Biochemist: The target is a bacterial DUF4440 domain-containing protein: MDDSETPPATEARLLPVLEALAAREPLFHRPEYGATRADFERMTAPDFWEVGASGRRYGRARVLDVLEERFSRPVAEEWETSGFHCRELAAGTYLLTYTLVLGGRTTRRATVWQRDGEEWQALYHQGTVVQDAAGHTA

The starting design is a 68-residue minibinder: ETLAERLFRRFGDKLEGTSAYDFFRSLLESRRPIDLGRLEYYIDRYFAADLSDEEVREIYDELRAARQ

Co-folded model of the target and the binder:
Amino acid sequence: MDDSETPPATEARLLPVLEALAAREPLFHRPEYGATRADFERMTAPDFWEVGASGRRYGRARVLDVLEERFSRPVAEEWETSGFHCRELAAGTYLLTYTLVLGGRTTRRATVWQRDGEEWQALYHQGTVVQDAAGHTA
Amino acid sequence: ETLAERLFRRFGDKLEGTSAYDFFRSLLESRRPIDLGRLEYYIDRYFAADLSDEEVREIYDELRAARQ
Repeated sequence: MDDSETPPATEARLLPVLEALAAREPLFHRPEYGATRADFERMTAPDFWEVGASGRRYGRARVLDVLEERFSRPVAEEWETSGFHCRELAAGTYLLTYTLVLGGRTTRRATVWQRDGEEWQALYHQGTVVQDAAGHTA
Repeated sequence: ETLAERLFRRFGDKLEGTSAYDFFRSLLESRRPIDLGRLEYYIDRYFAADLSDEEVREIYDELRAARQ
């Protein structure tokens, strides 16, 4: 665990936004917010794309195809999130960052969210693997 | 041991015990060309293991070769 720096504090006025967005993270791992292709389409901007923990880039169509197949049957996932920070980039647009432990691997995540009326759309997501103190990937 | 079984044993999915096995098996049984990008994303999203580009390519090449 790398604790050399703590996340910045979220401004008090953004705490309601942080709460709403943290409830939706980790992105695509919250069945209560999305488990069907239609759900994932509603959660993502038309030009959504992401960088996986490997550094590979994936466009929306690829992402939707894989998620649809993954959730076509029951799923059970174990994950933990921590260290959330929320920053406003523009009116209705936010950067959410956090740490994700999934299957024993630790990554740092960033999602750019845009408010769409009473809903939220992800514009961009990125994961980065956290190296252990000796520089090894867990 | 089938190829799907070997890939699962070697690169198993700790998130969902049988899902990686079923995914590899479905790719082997499909008449569609093997799609590297879909394989890459599935591995990246759902495997606990940190697979290198070379390891992912090895899986891809083995799946393609086995489809003959």

Where do they meet?

Structural biologist: Mainly where the binder's third helix lies across the target's strands, around Glu50 and Tyr58, and a target helix bearing Arg62, Val66 and Arg70. Target loops contribute Phe28, His29 and Ser54. All structures and outcomes here are computed, not measured.

Biochemist: The first trial gives the binder aspartate in place of Glu5. What happens?

Structural biologist: Predicted affinity is essentially unchanged, so the starting design remains the current lead. Neither acid at this first-helix position keeps contact with the target.

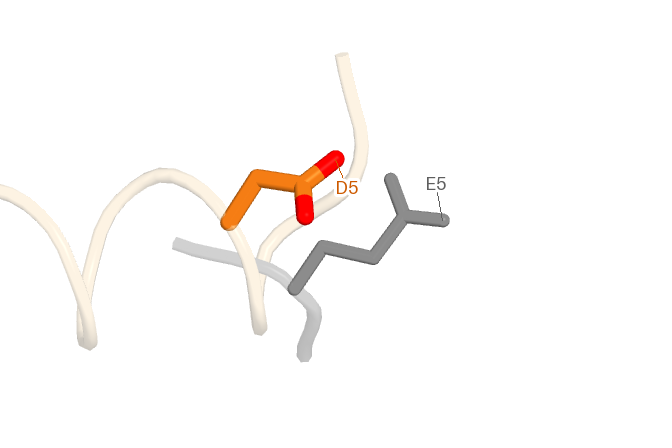
Aspartate (orange) in place of Glu5 (gray), with no target residue, otherwise blue, near enough to draw. Here and below, any dashes link polar atoms that lie close in one sampled model; the text goes by what most predictions agree on, which may be fewer bonds.

Biochemist: What about aspartate in place of Arg38, in the third helix?

Structural biologist: Predicted affinity increases, and the change is kept. Arginine pairs with target Glu69, whereas aspartate pairs with target Arg62; both rest against Val66. An acid probably suits Arg62 better than another positive charge nearby.

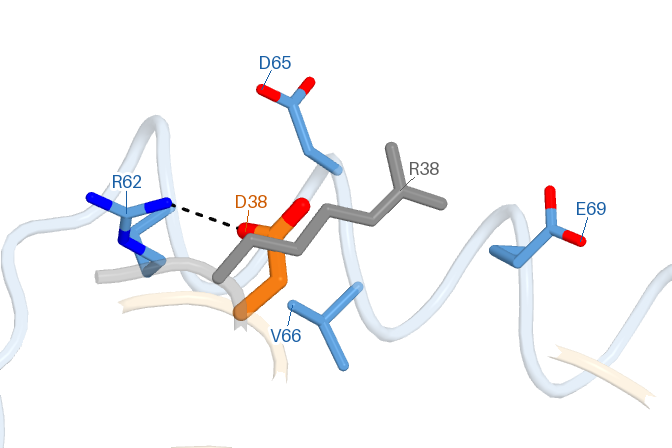
Aspartate in place of Arg38, with target Arg62, Asp65, Val66 and Glu69.

Biochemist: And arginine in place of Tyr21, with serine in place of Glu40?

Structural biologist: The modelled interaction gets stronger, and both carry forward. Position 21, in the second helix, has no lasting target contact either way. Serine gives up glutamate's salt bridge to target Arg56, but keeps the backbone hydrogen bond to Tyr58 and adds packing and a side-chain hydrogen bond there. That may explain the gain, though neither change is tested alone.

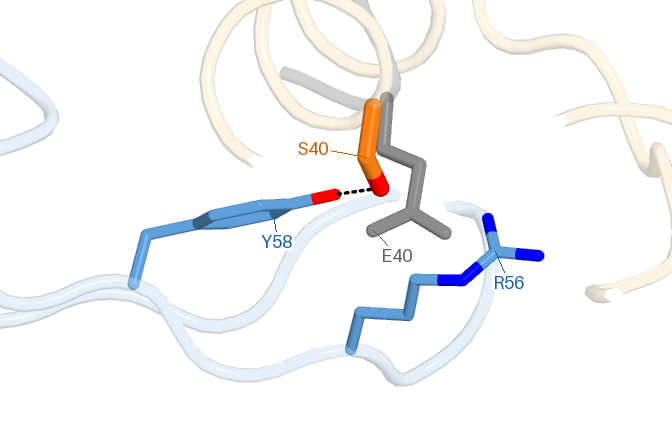
Serine in place of Glu40, with target Arg56 and Tyr58.

Biochemist: Histidine in place of Tyr41, and phenylalanine in place of Asp50?

Structural biologist: This is predicted to bind far worse and is dropped. Binder Tyr41 hydrogen-bonds to target Glu50 and nestles against Tyr58, Val63 and Val66, while the binder's loop residue Asp50 has no regular partner. Losing the tyrosine is the likelier cause, but the variant cannot be placed reliably, so its contacts are unknown.

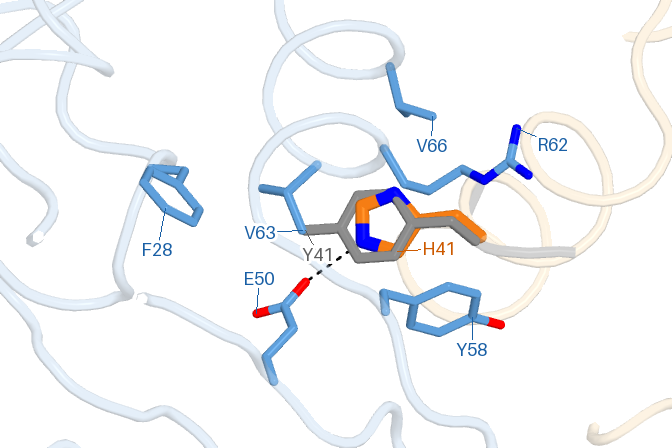
Histidine in place of Tyr41, with target Glu50, Tyr58, Val63 and Val66.

Biochemist: How about glycine in place of Glu16, plus phenylalanine in place of Tyr46?

Structural biologist: The pair is predicted to bind better and joins the current lead. The third-helix ring still meets target His29 and Arg70, but exchanges Glu77 for Leu67 and Phe71, hydrophobic neighbours that plausibly suit a ring without a hydroxyl. The loop glycine forfeits a salt bridge to target Arg105, while binder Asp50 gains one there and binder Asp44 pairs with target Arg56. Either change could contribute.

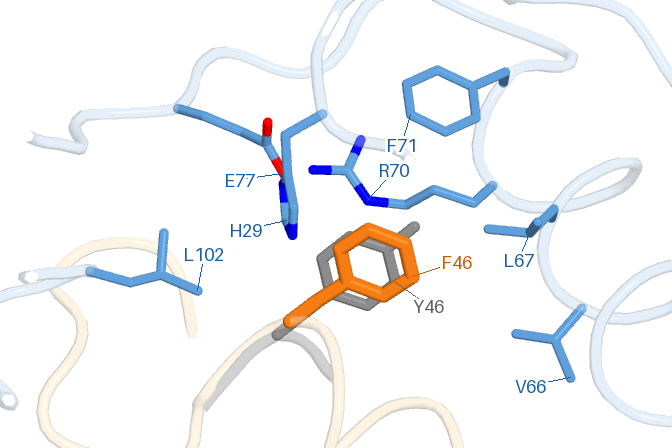
Phenylalanine in place of Tyr46, with target His29, Leu67, Arg70, Phe71 and Glu77.

Biochemist: Proline in place of Asp35, and histidine in place of Tyr42?

Structural biologist: Predicted affinity increases, so both stay. The contacts do not explain why. The loop proline loses aspartate's salt bridge to target Arg62, and histidine only grazes target Val66 and Arg70, where tyrosine packs against both and hydrogen-bonds to the arginine. Proline might stiffen the loop before the third helix, but that is conjecture.

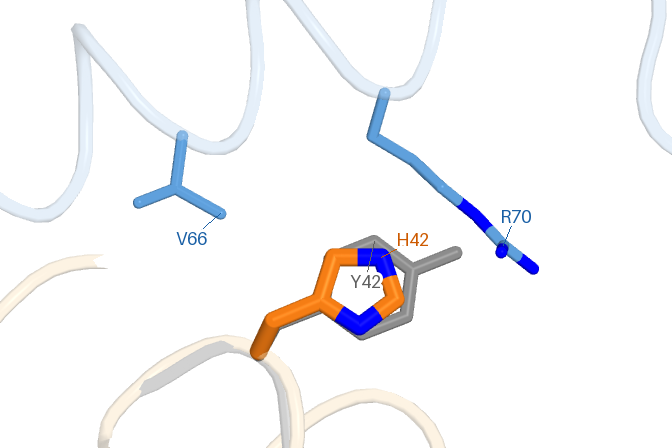
Histidine in place of Tyr42, with target Val66 and Arg70.

Biochemist: What comes of tyrosine in place of His42, with aspartate in place of Phe46?

Structural biologist: The modelled interaction gets much weaker, and neither is kept. Tyrosine again lies against target Val66 and Arg70. Aspartate forms a salt bridge with Arg70, but sits near the target's negative Glu77 and abandons the ring's hydrophobic contacts, which probably costs more than the bridge repays.

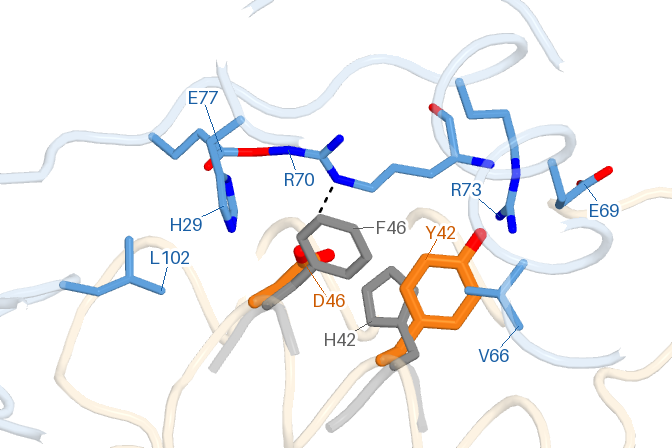
Aspartate in place of Phe46 and tyrosine in place of His42, with target His29, Val66, Arg70 and Glu77.

Biochemist: Isoleucine in place of Arg45, and glutamate in place of Phe47, both in the third helix?

Structural biologist: Predicted affinity decreases sharply, so the current lead stands. Binder Arg45 pairs with target Glu50, hydrogen-bonds to the Leu27 backbone and lies along Phe28 and His29. Isoleucine meets only target Arg70. Glutamate trades a backbone hydrogen bond to target Arg105 for contact with Leu102 and a salt bridge to Arg109, apparently too little compensation.

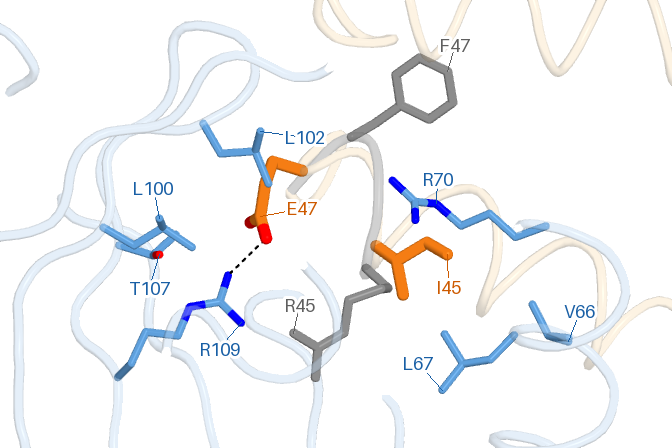
Isoleucine in place of Arg45 and glutamate in place of Phe47, with target Arg70, Leu102 and Arg109.

Biochemist: And tyrosine in place of both Phe46 and Ala48?

Structural biologist: That design is predicted to bind much worse and is set aside. Binder Tyr46 touches target His29 and Glu77, leaving Leu67, Arg70 and Phe71. In the following loop, Tyr48 gains contacts around target Gly52, Thr107 and Gly127, yet binder Ser40 loses hold of target Tyr58. The added bulk may shift the helix.

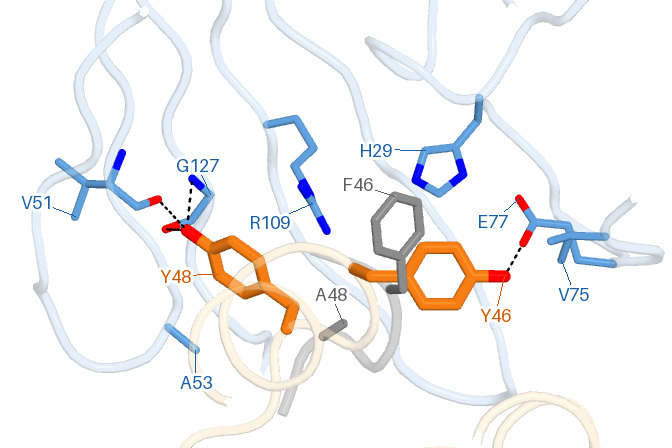
Tyrosine in place of Ala48 and Phe46, with target His29, Val51, Glu77, Arg109 and Gly127.

Biochemist: Isoleucine in place of Asp38, with valine in place of Tyr41?

Structural biologist: The modelled interaction gets far weaker, and both are discarded. The salt bridge to target Arg62 and hydrogen bond to Glu50 disappear, as do binder Ser40's hydrogen bonds. Both new side chains touch target Val66, suggesting that nonpolar contact cannot replace those polar links.

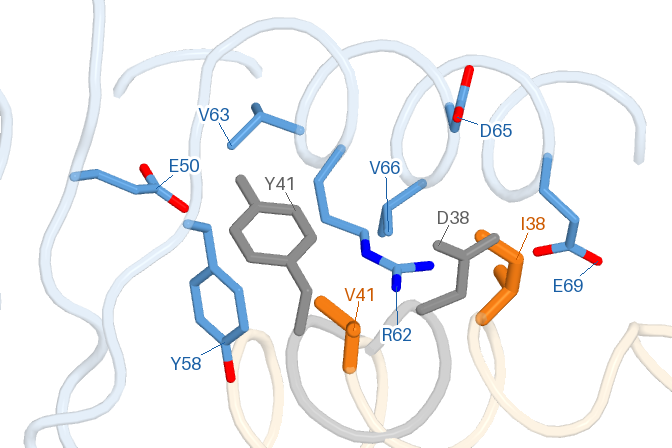
Valine in place of Tyr41 and isoleucine in place of Asp38, with target Glu50, Tyr58, Arg62 and Val66.

Biochemist: What does glutamine in place of Arg45 do?

Structural biologist: Predicted affinity decreases, so arginine stays. Glutamine preserves the hydrogen bond to the target's Leu27 backbone and also bonds to His29, but loses the Glu50 salt bridge and the packing along Phe28 and His29. Arginine's charge and reach seem worthwhile, even near the target's positive Arg109.

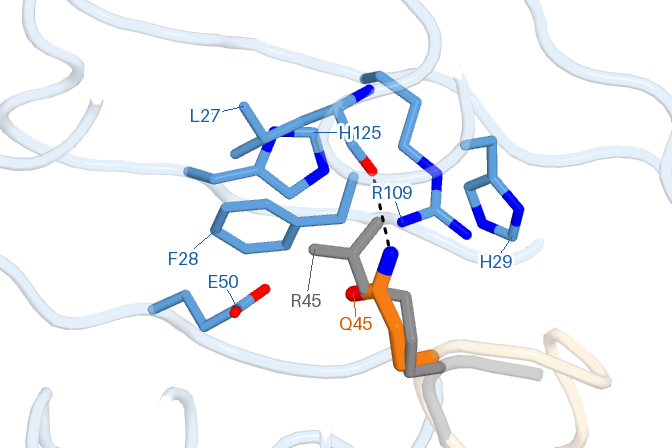
Glutamine in place of Arg45, with target Leu27, Phe28, His29 and Glu50.

Biochemist: Asparagine in place of Gly16, and tyrosine in place of Arg45?

Structural biologist: Together they are predicted to bind far worse, leaving the current lead intact. Asparagine adds a hydrogen bond to the target's Gly103 backbone. Tyrosine retains arginine's contacts with target Leu27, Phe28 and His29, but not the Glu50 salt bridge. That points toward the charge, although the paired change prevents certainty.

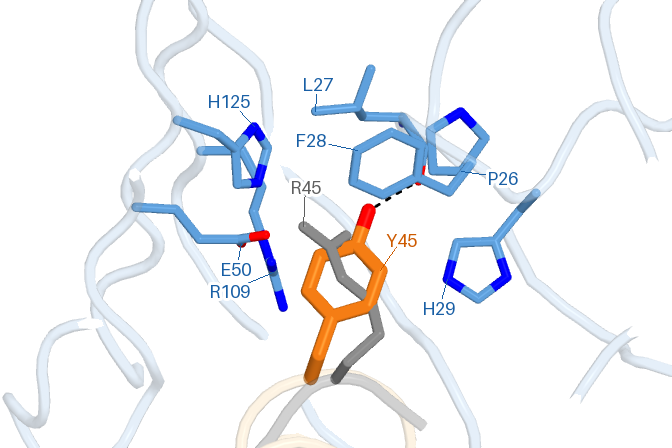
Tyrosine in place of Arg45, with target Leu27, Phe28, His29 and Glu50.

Biochemist: How about tyrosine in place of Gly37, with asparagine in place of Val56?

Structural biologist: Predicted affinity decreases greatly, and neither survives. Binder position 56, in the fourth helix, only skims the target either way. The third-helix tyrosine lies against target Arg56, Tyr58 and Arg62 and bonds to the Arg57 backbone, but binder Ser40 loses its side-chain hydrogen bonds to target Arg56 and Tyr58. Perhaps glycine leaves room that the serine needs.

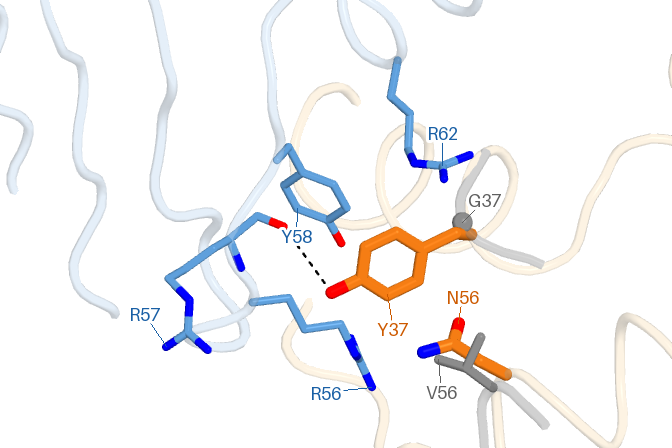
Tyrosine in place of Gly37 and asparagine in place of Val56, with target Arg56, Arg57, Tyr58 and Arg62.

Biochemist: Proline in place of Arg31?

Structural biologist: The modelled interaction stays about the same, and the change is not adopted. This binder loop position makes no persistent target contact with either residue.

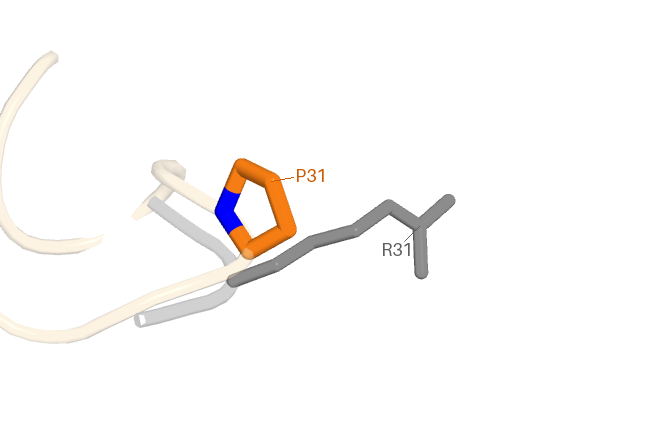
Proline in place of Arg31, with no target residue close enough to show.

Biochemist: Isoleucine in place of Phe46, plus tyrosine in place of Phe47?

Structural biologist: This is predicted to bind much worse, so both phenylalanines remain. Isoleucine reaches target His29 and Arg70 but misses Leu67 and Phe71, and tyrosine loses the backbone hydrogen bond to target Arg105. Binder Arg45 also slips off target Phe28 and His29. Shape may matter at position 46 as well as hydrophobicity.

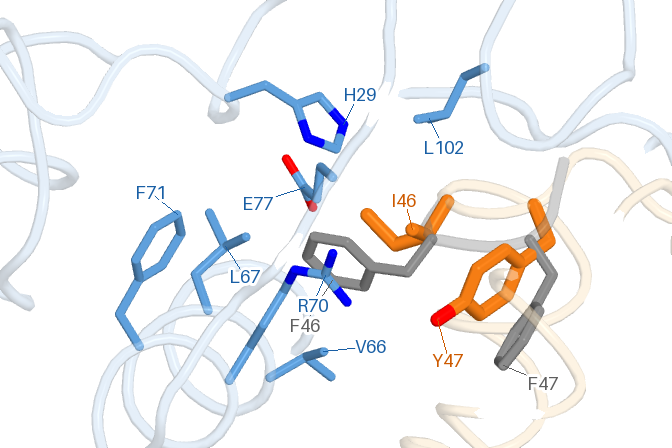
Isoleucine in place of Phe46 and tyrosine in place of Phe47, with target His29, Leu67, Arg70 and Phe71.

Biochemist: What of tryptophan in place of Asp38, and leucine in place of Tyr41?

Structural biologist: Predicted affinity decreases steeply, and the pair is dropped. Leucine covers much of tyrosine's patch, including target Tyr58, Val63 and Val66, but has no hydroxyl for Glu50. Tryptophan touches target Val66 without pairing with Arg62. The missing polar links are again a plausible cause.

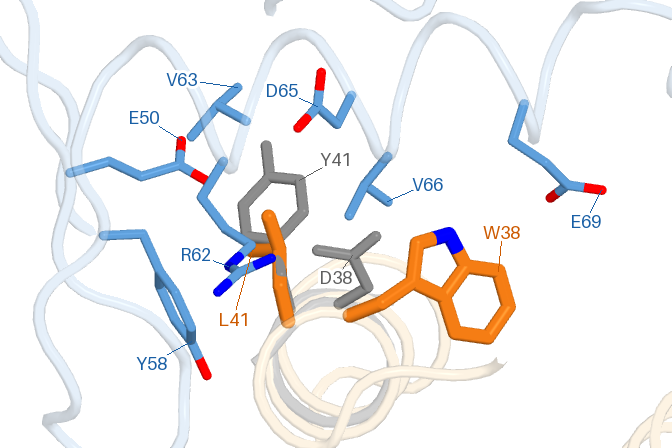
Leucine in place of Tyr41 and tryptophan in place of Asp38, with target Glu50, Tyr58, Arg62 and Val66.

Biochemist: Leucine in place of both Pro35 and Asp38?

Structural biologist: The modelled interaction gets much weaker, so the current lead holds. Binder Leu35 loses proline's glancing contact with target Arg62, and Leu38 swaps the Arg62 salt bridge for packing against target Val66 and Glu69. The lost charge, a looser loop or both could be responsible.

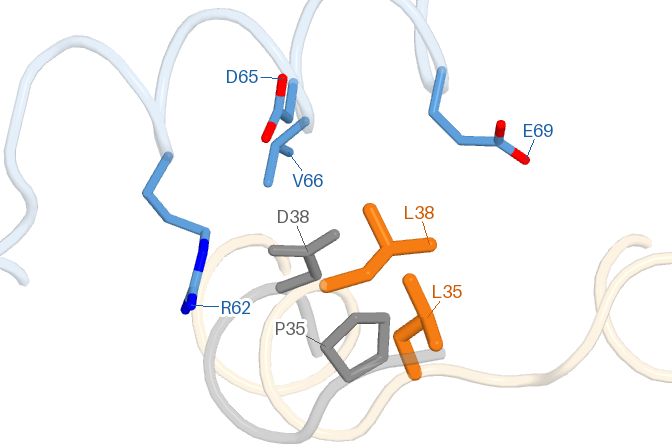
Leucine in place of Asp38 and Pro35, with target Arg62, Asp65, Val66 and Glu69.

Biochemist: Arginine in place of Asp38, with leucine in place of Asp53?

Structural biologist: The design is predicted to bind worse and is not retained. Arginine pairs with target Asp65 instead of Arg62, while the fourth-helix leucine gives up a salt bridge to target Arg56. Each change deprives a target arginine of an acidic partner, which may account for the decline.

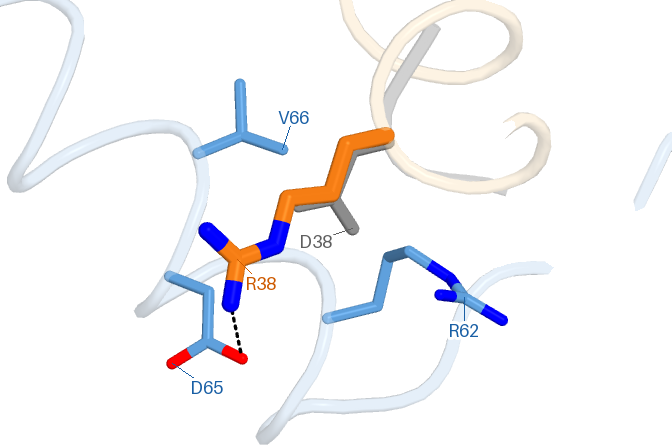
Arginine in place of Asp38, with target Arg62, Asp65 and Val66.

Biochemist: Which design is best overall?

Structural biologist: The one from the sixth trial, predicted to bind far better than the start, with a confidently modelled interface. It carries Gly16, Arg21, Pro35, Asp38, Ser40, His42 and Phe46.

Its sequence is: ETLAERLFRRFGDKLGGTSARDFFRSLLESRRPIPLGDLSYHIDRFFAADLSDEEVREIYDELRAARQ

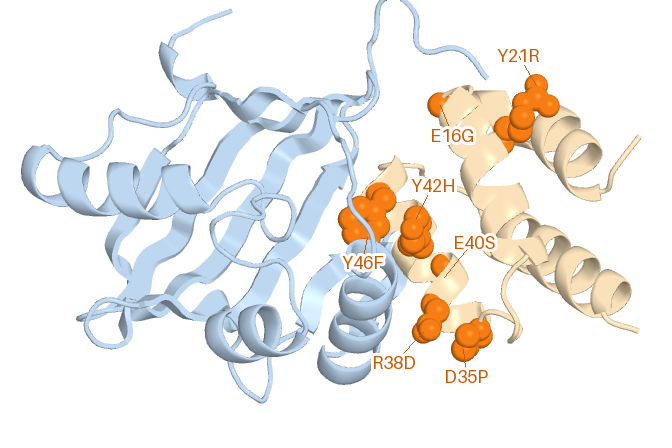
The final complex, with the target pale blue, the binder pale orange and side chains differing from the start as orange spheres.

Biochemist: So what does this target want from a binder?

Structural biologist: The predictions favor a third helix that combines packing with well-placed polar groups. Binder Asp38 supplies an acid for target Arg62. Binder Tyr41 and Arg45 offer a hydroxyl and a positive charge to target Glu50 while packing against neighbouring surfaces. Binder Phe46 presents a nonpolar ring to target Leu67 and Phe71, and the small, polar Ser40 hydrogen-bonds to target Arg56 and Tyr58. Binder Asp44, never varied, engages target Ser54, Arg56 and Tyr58, and binder Asp53 also pairs with that arginine.

The predictions disfavor designs with a basic or hydrophobic residue at binder position 38, a neutral one at 45, a replacement for Tyr41 or Phe46, or a bulky ring at 37 or 48. Single changes support the preferences at 38 and 45, while the others rest on pairs and are less certain. Across this site, they favor preserving those specific partnerships over adding hydrophobic bulk.